Side-chain substitutions in a minibinder designed against TonB

The target is protein TonB from a Gammaproteobacteria bacterium: MNLNFKFKAKRQGVFADGSYVPIFQVPPQYPRRAMERGIEGCVLLEYTVTIAGAVSNPTVIKAIPPNLFDRAATRAALRYKYKPLIRDGVAVPVEGVRQRITFVLESAEKGPGYIPANCVGQM

The starting design is an 84-residue minibinder: GEEPEEIEPEELELGAPRGDTAYWSATRLGGRVRVTVSVLIRRGRQVELWPATVDLPDPPRRSREELREIALELARRVVAEVRQ

Predicted structure:
């Protein structure tokens, strides 16, 4: 195995222990027009997690800028997975789950907690 | 017209003493494969979520087991980088 492959890890979230958090996220595909224009942003989604742990019915609560990252965010979220929530021995759906997805262009100066400036205090 | 070939996310056993865990997936398309991991890093009463990807040429075509081994190495490197 060639161990010299390139990768970049980015922290997508910090959660309190016991929170209902995804166990698997995919990075969203950065829209080409946004990348070419140097535009960063964020999308706040709301969705249901099914009894199988899959995301269903994602809706965009807020997108900054509007109508640029929406599709990329929803496509990514549909591939997220959660551990099924068990109550009284039975898997139950979890409604109203919210997730913020940030779109950040890589730079050596941006640490793992970086949030695009246009998103600060807006979600 | 190519259709992506996707592997459903699957848990990786990291052998990590601090209880870190990871899941992996892969997508093959157009002679390339993207291996994705989500690494869960436990820090006291908090859990951090760290997704990472690597894109590789996929001729010759790598088996599922080879892709899982790449994912495991990627996840372990994420843990090492994050916890240094």
């Amino acid at each position: 195995m060639n161990l010299n492959f390139k990768f970049k890890a980015k922290r997508q979230g910090v959660f309190a222990d016991g929170s209902y958090v995804p166990i698997f996220q995919v990075p969203p595909q950065y829209p080409r027009r946004a990348m070419e224009r140097g535009i960063e942003g964020c999308v706040l989604l709301e969705y249901t997690v099914t009894i199988a742990g899959a995301v269903s019915n994602p809706t965009v609560i807020k997108a900054i800028p509007p109508n640029l990252f929406d599709r990329a965010a929803t496509r990514a979220a549909l591939r997220y997975k959660y551990k099924p929530l068990i109550r009284d021995g039975v898997a139950v759906p979890v409604e109203g789950v919210r997730q913020r997805i940030t779109f950040v262009l890589e730079s050596a100066e941006k640490g793992p907690g970086y949030i695009p400036a246009n998103c600060v205090g807006q979600m | 017209g190519e259709e992506p070939e996707e592997i459903e996310p699957e848990e990786l056993e990291l052998g990590a003493p601090r209880g870190d865990t990871a899941y992996w997936s892969a997508t093959r398309l157009g002679g390339r494969v993207r291996v994705t991991v989500s690494v869960l890093i436990r820090r006291g009463r908090q859990v951090e979520l760290w997704p990472a990807t690597v894109d590789l040429p996929d001729p010759p075509r790598r088996s599922r087991e080879e892709l899982r081994e790449i994912a495991l190495e990627l996840a372990r490197r994420v843990v090492a980088e994050v916890r240094q």

The site comprises the target's N-terminal loop, a strand from Lys10 to Ala16, a loop bearing Ile23 and Phe24, and the basic residues Arg79 and Lys81. The binder's fourth strand pairs with the target strand, its second and third strands face Phe24, and its helix meets the N-terminal loop. All structures and binding outcomes described here come from computation, not measurement. Each step is compared with the parent, the best design up to that point.

The first step changes binder glutamate 48 to aspartate. Glu48, on the fourth strand, lies against target Arg11 and forms a salt bridge with it. Predicted binding is reduced. Asp48 keeps both interactions, but binder Thr27 and Thr36 lose their contacts with target Arg79 and Val26. The shorter side chain may reach Arg11 only by shifting the binder.

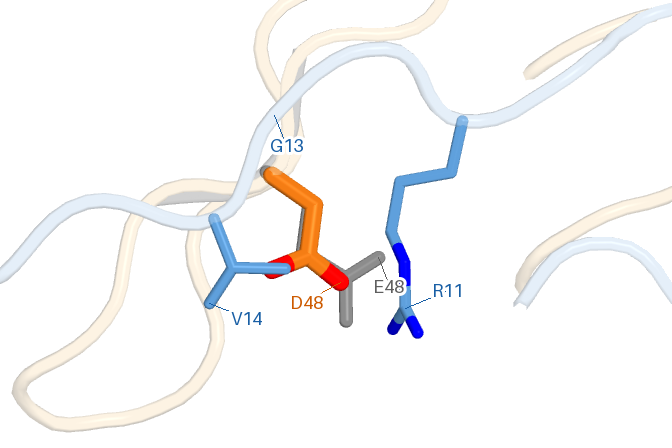
Glutamate 48 to aspartate beside target Arg11, Gly13 and Val14, with the old side chain gray, the new one orange and target residues blue. Dashes in these pictures mark polar contacts in a single prediction; some don't hold up in repeat predictions, and the text doesn't count them.

The next step changes the same glutamate 48 to glutamine, and leucine 56, which has no lasting target contact, to phenylalanine. Predicted binding is essentially unchanged. Gln48 rests on target Arg11 without a salt bridge, Phe56 stays unengaged, and binder Thr36 leaves target Val26. Length may matter more than charge at position 48.

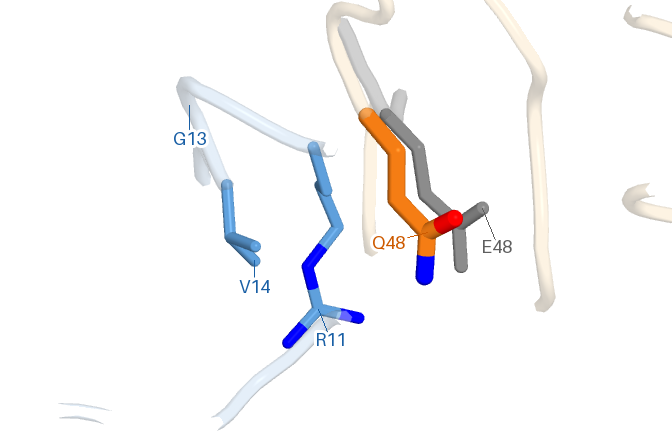
Glutamate 48 to glutamine, with target Arg11, Gly13 and Val14.

Valine 47 to leucine is then combined with glutamate 73 to methionine. Val47 hydrogen-bonds backbone to backbone with target Phe15, while Glu73, on the helix, contacts target Leu3 and Phe5. The calculation has no real preference between variant and parent. These contacts persist and Leu47 reaches target Asp17, but binder Thr27 and Arg77 lose hydrogen bonds, so gains and losses may cancel.

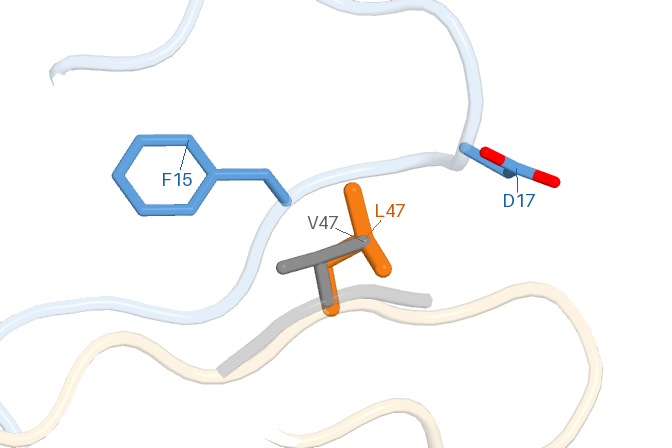
Valine 47 to leucine, with target Phe15 and Asp17.

On the binder's third strand, serine 38 is changed to aspartate. Ser38 sits against target Phe24 and hydrogen-bonds to the backbone of Gln25. The substitution is predicted to weaken binding, and no reliable placement of the binder emerges. A carboxylate is probably costly to bury beside an aromatic ring, and it cannot donate a hydrogen bond as a hydroxyl can.

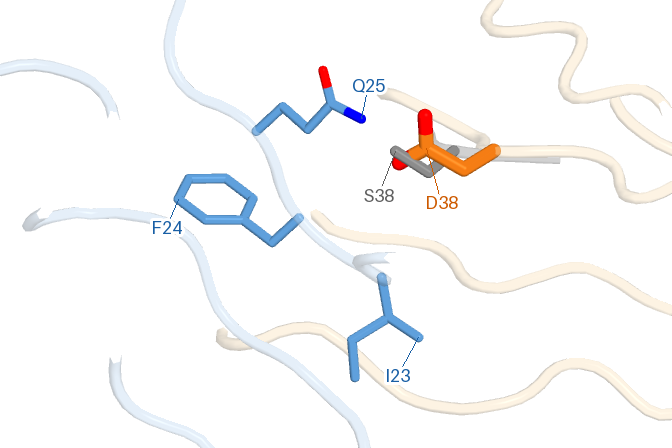
Serine 38 to aspartate, with target Ile23, Phe24 and Gln25.

Proline 9 to aspartate alters a binder loop residue that touches target Phe24 and Lys81. This variant is less likely to bind, by the model. Asp9 keeps only Lys81, and binder Thr27, Thr36 and Thr53 lose contacts too. The rigid, nonpolar proline ring seems to suit Phe24 and may steady the surrounding interface.

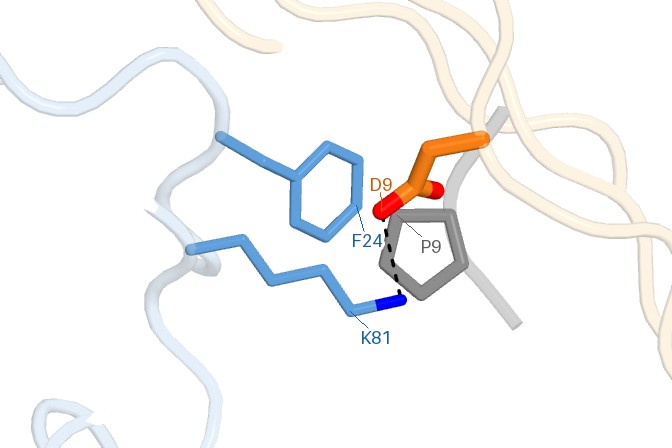
Proline 9 to aspartate, with target Phe24 and Lys81.

In the binder's helix, leucine 74, which nestles against target Phe5 and Phe7, is changed to serine. The substitution is expected to reduce affinity. Ser74 only grazes the two rings, and a small polar side chain presumably leaves their hydrophobic surface poorly covered.

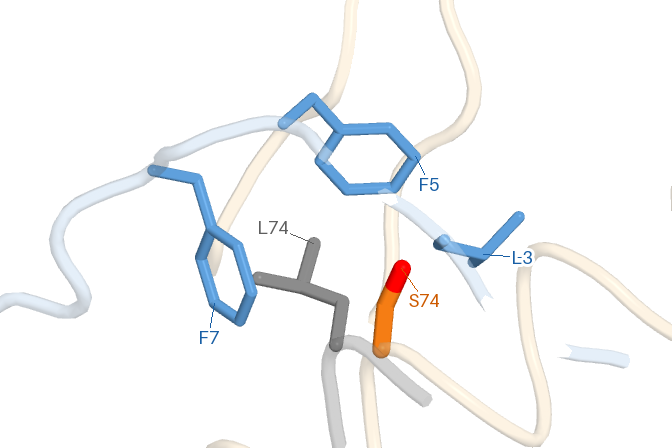
Leucine 74 to serine, with target Leu3, Phe5 and Phe7.

The following step changes leucine 49 to tyrosine and isoleucine 70 to leucine. Leu49 pairs with the backbone of target Gln12 and Gly13 and contacts Phe15 and Gln25, while Ile70 touches target Met1. The pair is disfavored by the calculation. Tyr49 keeps the pairing and hydrogen-bonds to the Gln25 backbone, but it leaves Phe15, and binder Ser38 loses its own bond to Gln25. Leu70 moves to target Leu3. Tyrosine may disturb the fit around Ser38, though neither substitution is tested alone.

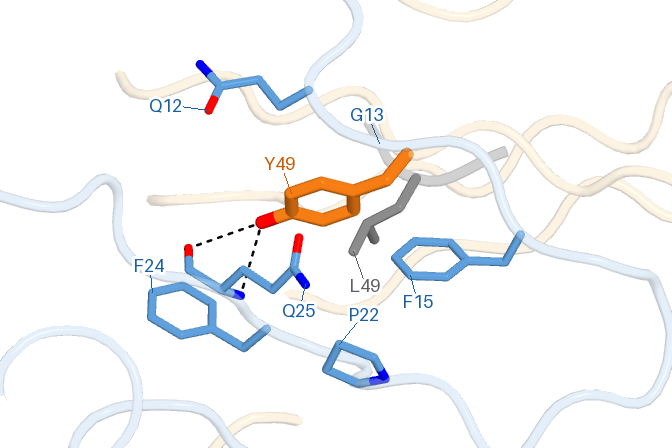
Leucine 49 to tyrosine, with target Gln12, Gly13, Phe15, Pro22, Phe24 and Gln25.

Arginine 42 to glutamate reverses the charge of a third-strand residue that forms a salt bridge with target Asp17. Predicted binding stays about level. Glu42 makes no persistent target contact, which suggests that the bridge contributes little, as is common for exposed ion pairs.

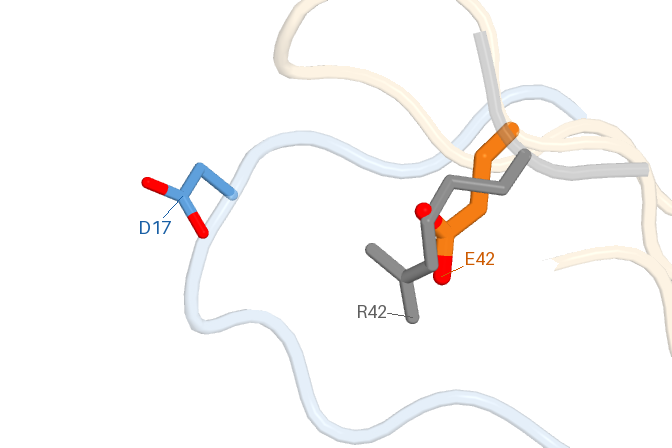
Arginine 42 to glutamate, with target Asp17.

Serine 38 to glycine is next paired with valine 78 to methionine. Ser38 contacts target Phe24 and Gln25, and the helix residue Val78 lies on target Phe7 and Ala9. Together they are predicted to weaken binding, and the model cannot place the binder with confidence. Glycine removes the hydroxyl and may loosen the strand, while methionine may crowd its site; either could be responsible.

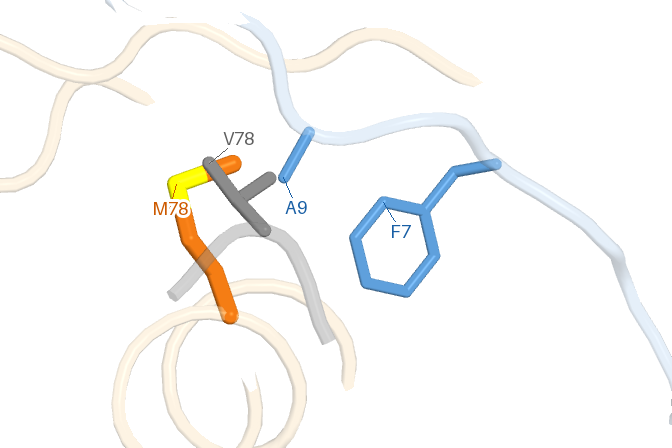
Valine 78 to methionine, with target Phe7 and Ala9.

Another step changes leucine 40 to arginine and glutamine 46 to threonine. Leu40, on the third strand, touches target Ile23, and Gln46, on the fourth, touches target Val14. The pair is favored by the calculation and becomes the new parent. Arg40 merely brushes target Val21, and Thr46 keeps Val14, so the contacts do not explain the gain. Threonine's preference for strands may help, but the credit cannot be divided.

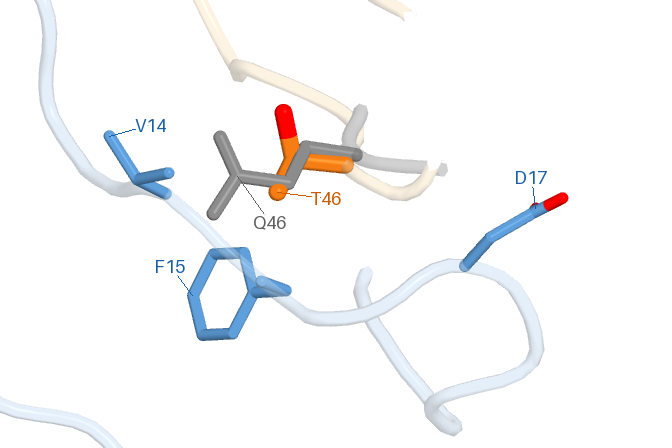
Glutamine 46 to threonine, with target Val14, Phe15 and Asp17.

In this parent, serine 25, which lies against target Phe24 from the second strand, is changed to valine. Predicted binding is sharply reduced. Val25 still touches Phe24, but binder Pro9 loses Phe24 and Lys81, and Ser38 loses its hydrogen bond to target Gln25. The branched side chain probably takes up room that these neighbors need to reach the target.

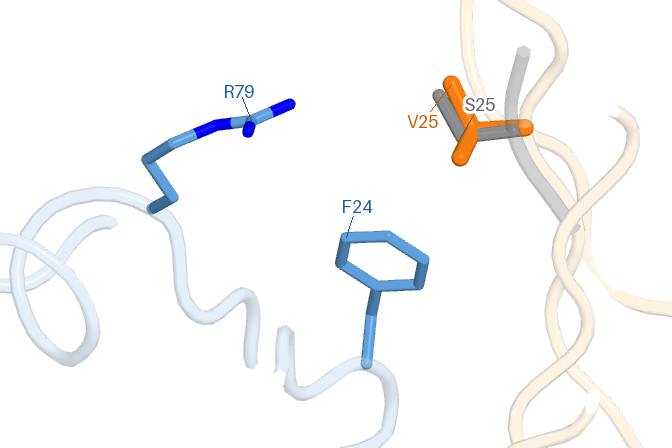
Serine 25 to valine, with target Phe24 and Arg79.

Tyrosine 23 to glutamate is then tried with glutamate 73 to methionine. Binder Tyr23 covers target Ile23 and Phe24, and Glu73 contacts target Leu3 and Phe5. The combination is expected to lower affinity. Glu23 keeps both partners, Met73 trades Leu3 for Met1, and binder Arg77 loses its hydrogen bond to the Leu3 backbone. Since Met73 appeared earlier in a neutral pair, a charge on this nonpolar patch is the likelier cause, though it is not isolated.

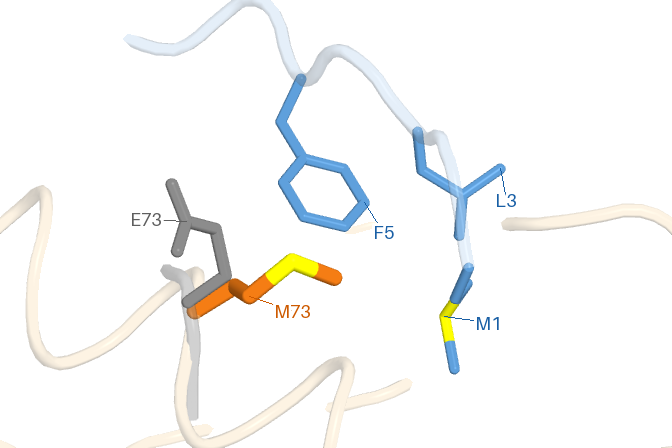
Glutamate 73 to methionine, with target Met1, Leu3 and Phe5.

The same tyrosine 23, lying over target Ile23 and Phe24, is next changed alone to histidine. Predicted binding is about the same. His23 retains both contacts, and binder Arg40 now touches Ile23 and hydrogen-bonds to its backbone. A smaller, largely neutral ring appears adequate here.

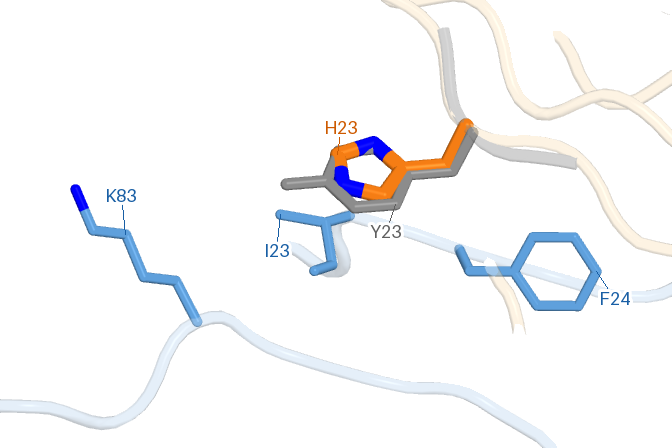
Tyrosine 23 to histidine, with target Ile23, Phe24 and Lys83.

Glutamate 48 to methionine returns to the fourth strand, where Glu48 now contacts target Val14 as well as its salt-bridge partner Arg11. The calculation strongly disfavors this variant and yields no dependable bound arrangement. Taken with aspartate and glutamine, the result suggests that the position needs both glutamate's reach and a polar tip.

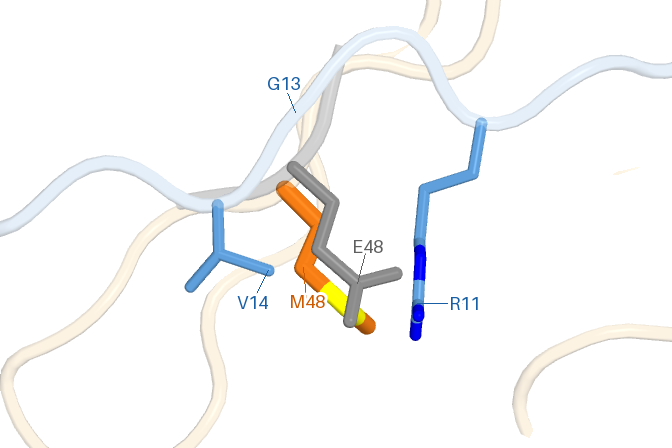
Glutamate 48 to methionine, with target Arg11, Gly13 and Val14.

Further along that strand, proline 51, which touches target Gln12 and Pro27, is changed to valine. The substitution is predicted to strengthen binding greatly and is carried into the parent. Val51 keeps both contacts, adds target Gln25 and forms a backbone hydrogen bond with target Lys10. Proline has no amide hydrogen, so valine probably lets the strand pairing extend. The gain comes even though binder Glu48 loses its salt bridge and Leu49 its contact with Gln25.

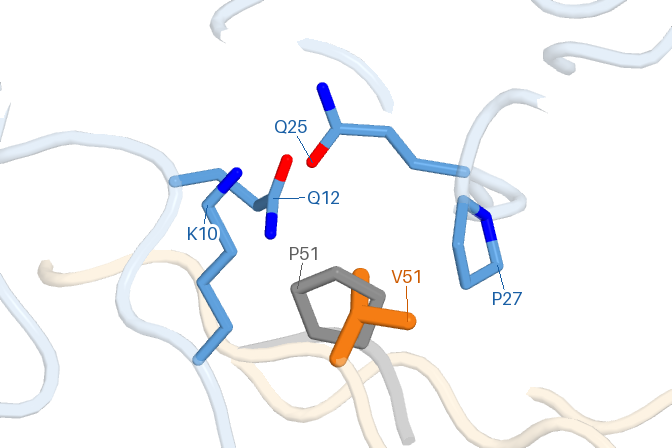
Proline 51 to valine, with target Lys10, Gln12, Gln25 and Pro27.

Arginine 40, which rests on target Ile23 in this parent, is then changed to tyrosine. The variant is much less likely to bind, by the model. Tyr40 contacts target Val21 and Ile23 and hydrogen-bonds to the backbone of Pro22 and Ile23. However, binder Val47, Leu49 and Thr53 lose their packing against target Phe15, Val21 and Pro27, respectively. The rigid ring may make its contacts at the expense of the fourth strand's fit.

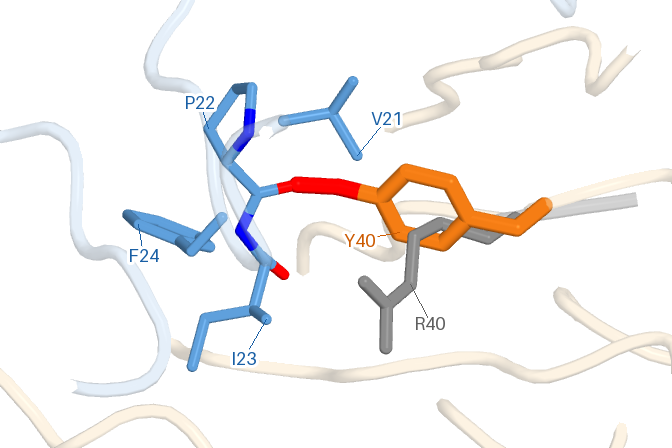
Arginine 40 to tyrosine, with target Val21, Pro22, Ile23 and Phe24.

The best design overall carries leucine 40 to arginine, glutamine 46 to threonine and proline 51 to valine. Its predicted binding is far better than that of the starting design, and its interface is modelled with confidence. Its sequence is: GEEPEEIEPEELELGAPRGDTAYWSATRLGGRVRVTVSVRIRRGRTVELWVATVDLPDPPRRSREELREIALELARRVVAEVRQ

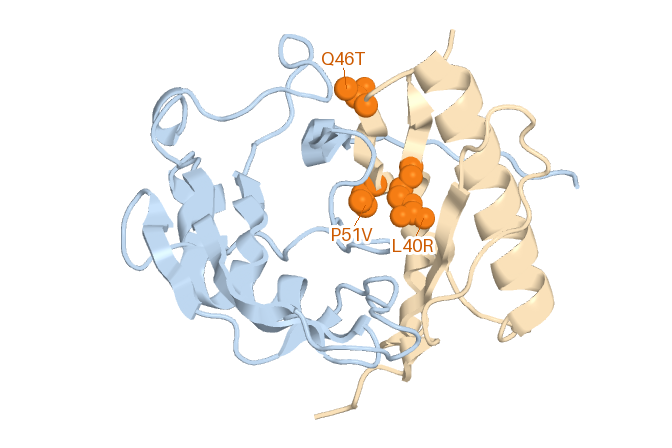
The final complex, with the target pale blue, the binder pale orange and the side chains that differ from the start as orange spheres.

Against this target, the predictions favor a binder strand that pairs with the backbone from Lys10 to Phe15, through binder positions 47, 49 and 51. Position 51 does far better with valine than with proline, which cannot donate a backbone hydrogen bond. Position 48 suits a long polar side chain, not aspartate or methionine, and position 49 is best left as leucine on present evidence. Thr46 and the flexible Arg40 are favored as a pair, whereas tyrosine at 40 is to be avoided.

Around target Phe24, the predictions favor small serines at binder positions 25 and 38, proline at 9 and a ring at 23; branching at 25 and acidic residues at 9, 38 and probably 23 are disfavored. Target Phe5 and Phe7 call for a sizeable hydrophobic residue such as leucine at binder position 74. The salt bridges to target Arg11 and Asp17 appear dispensable, and added contacts are no advantage in the calculation when they displace those of neighboring residues.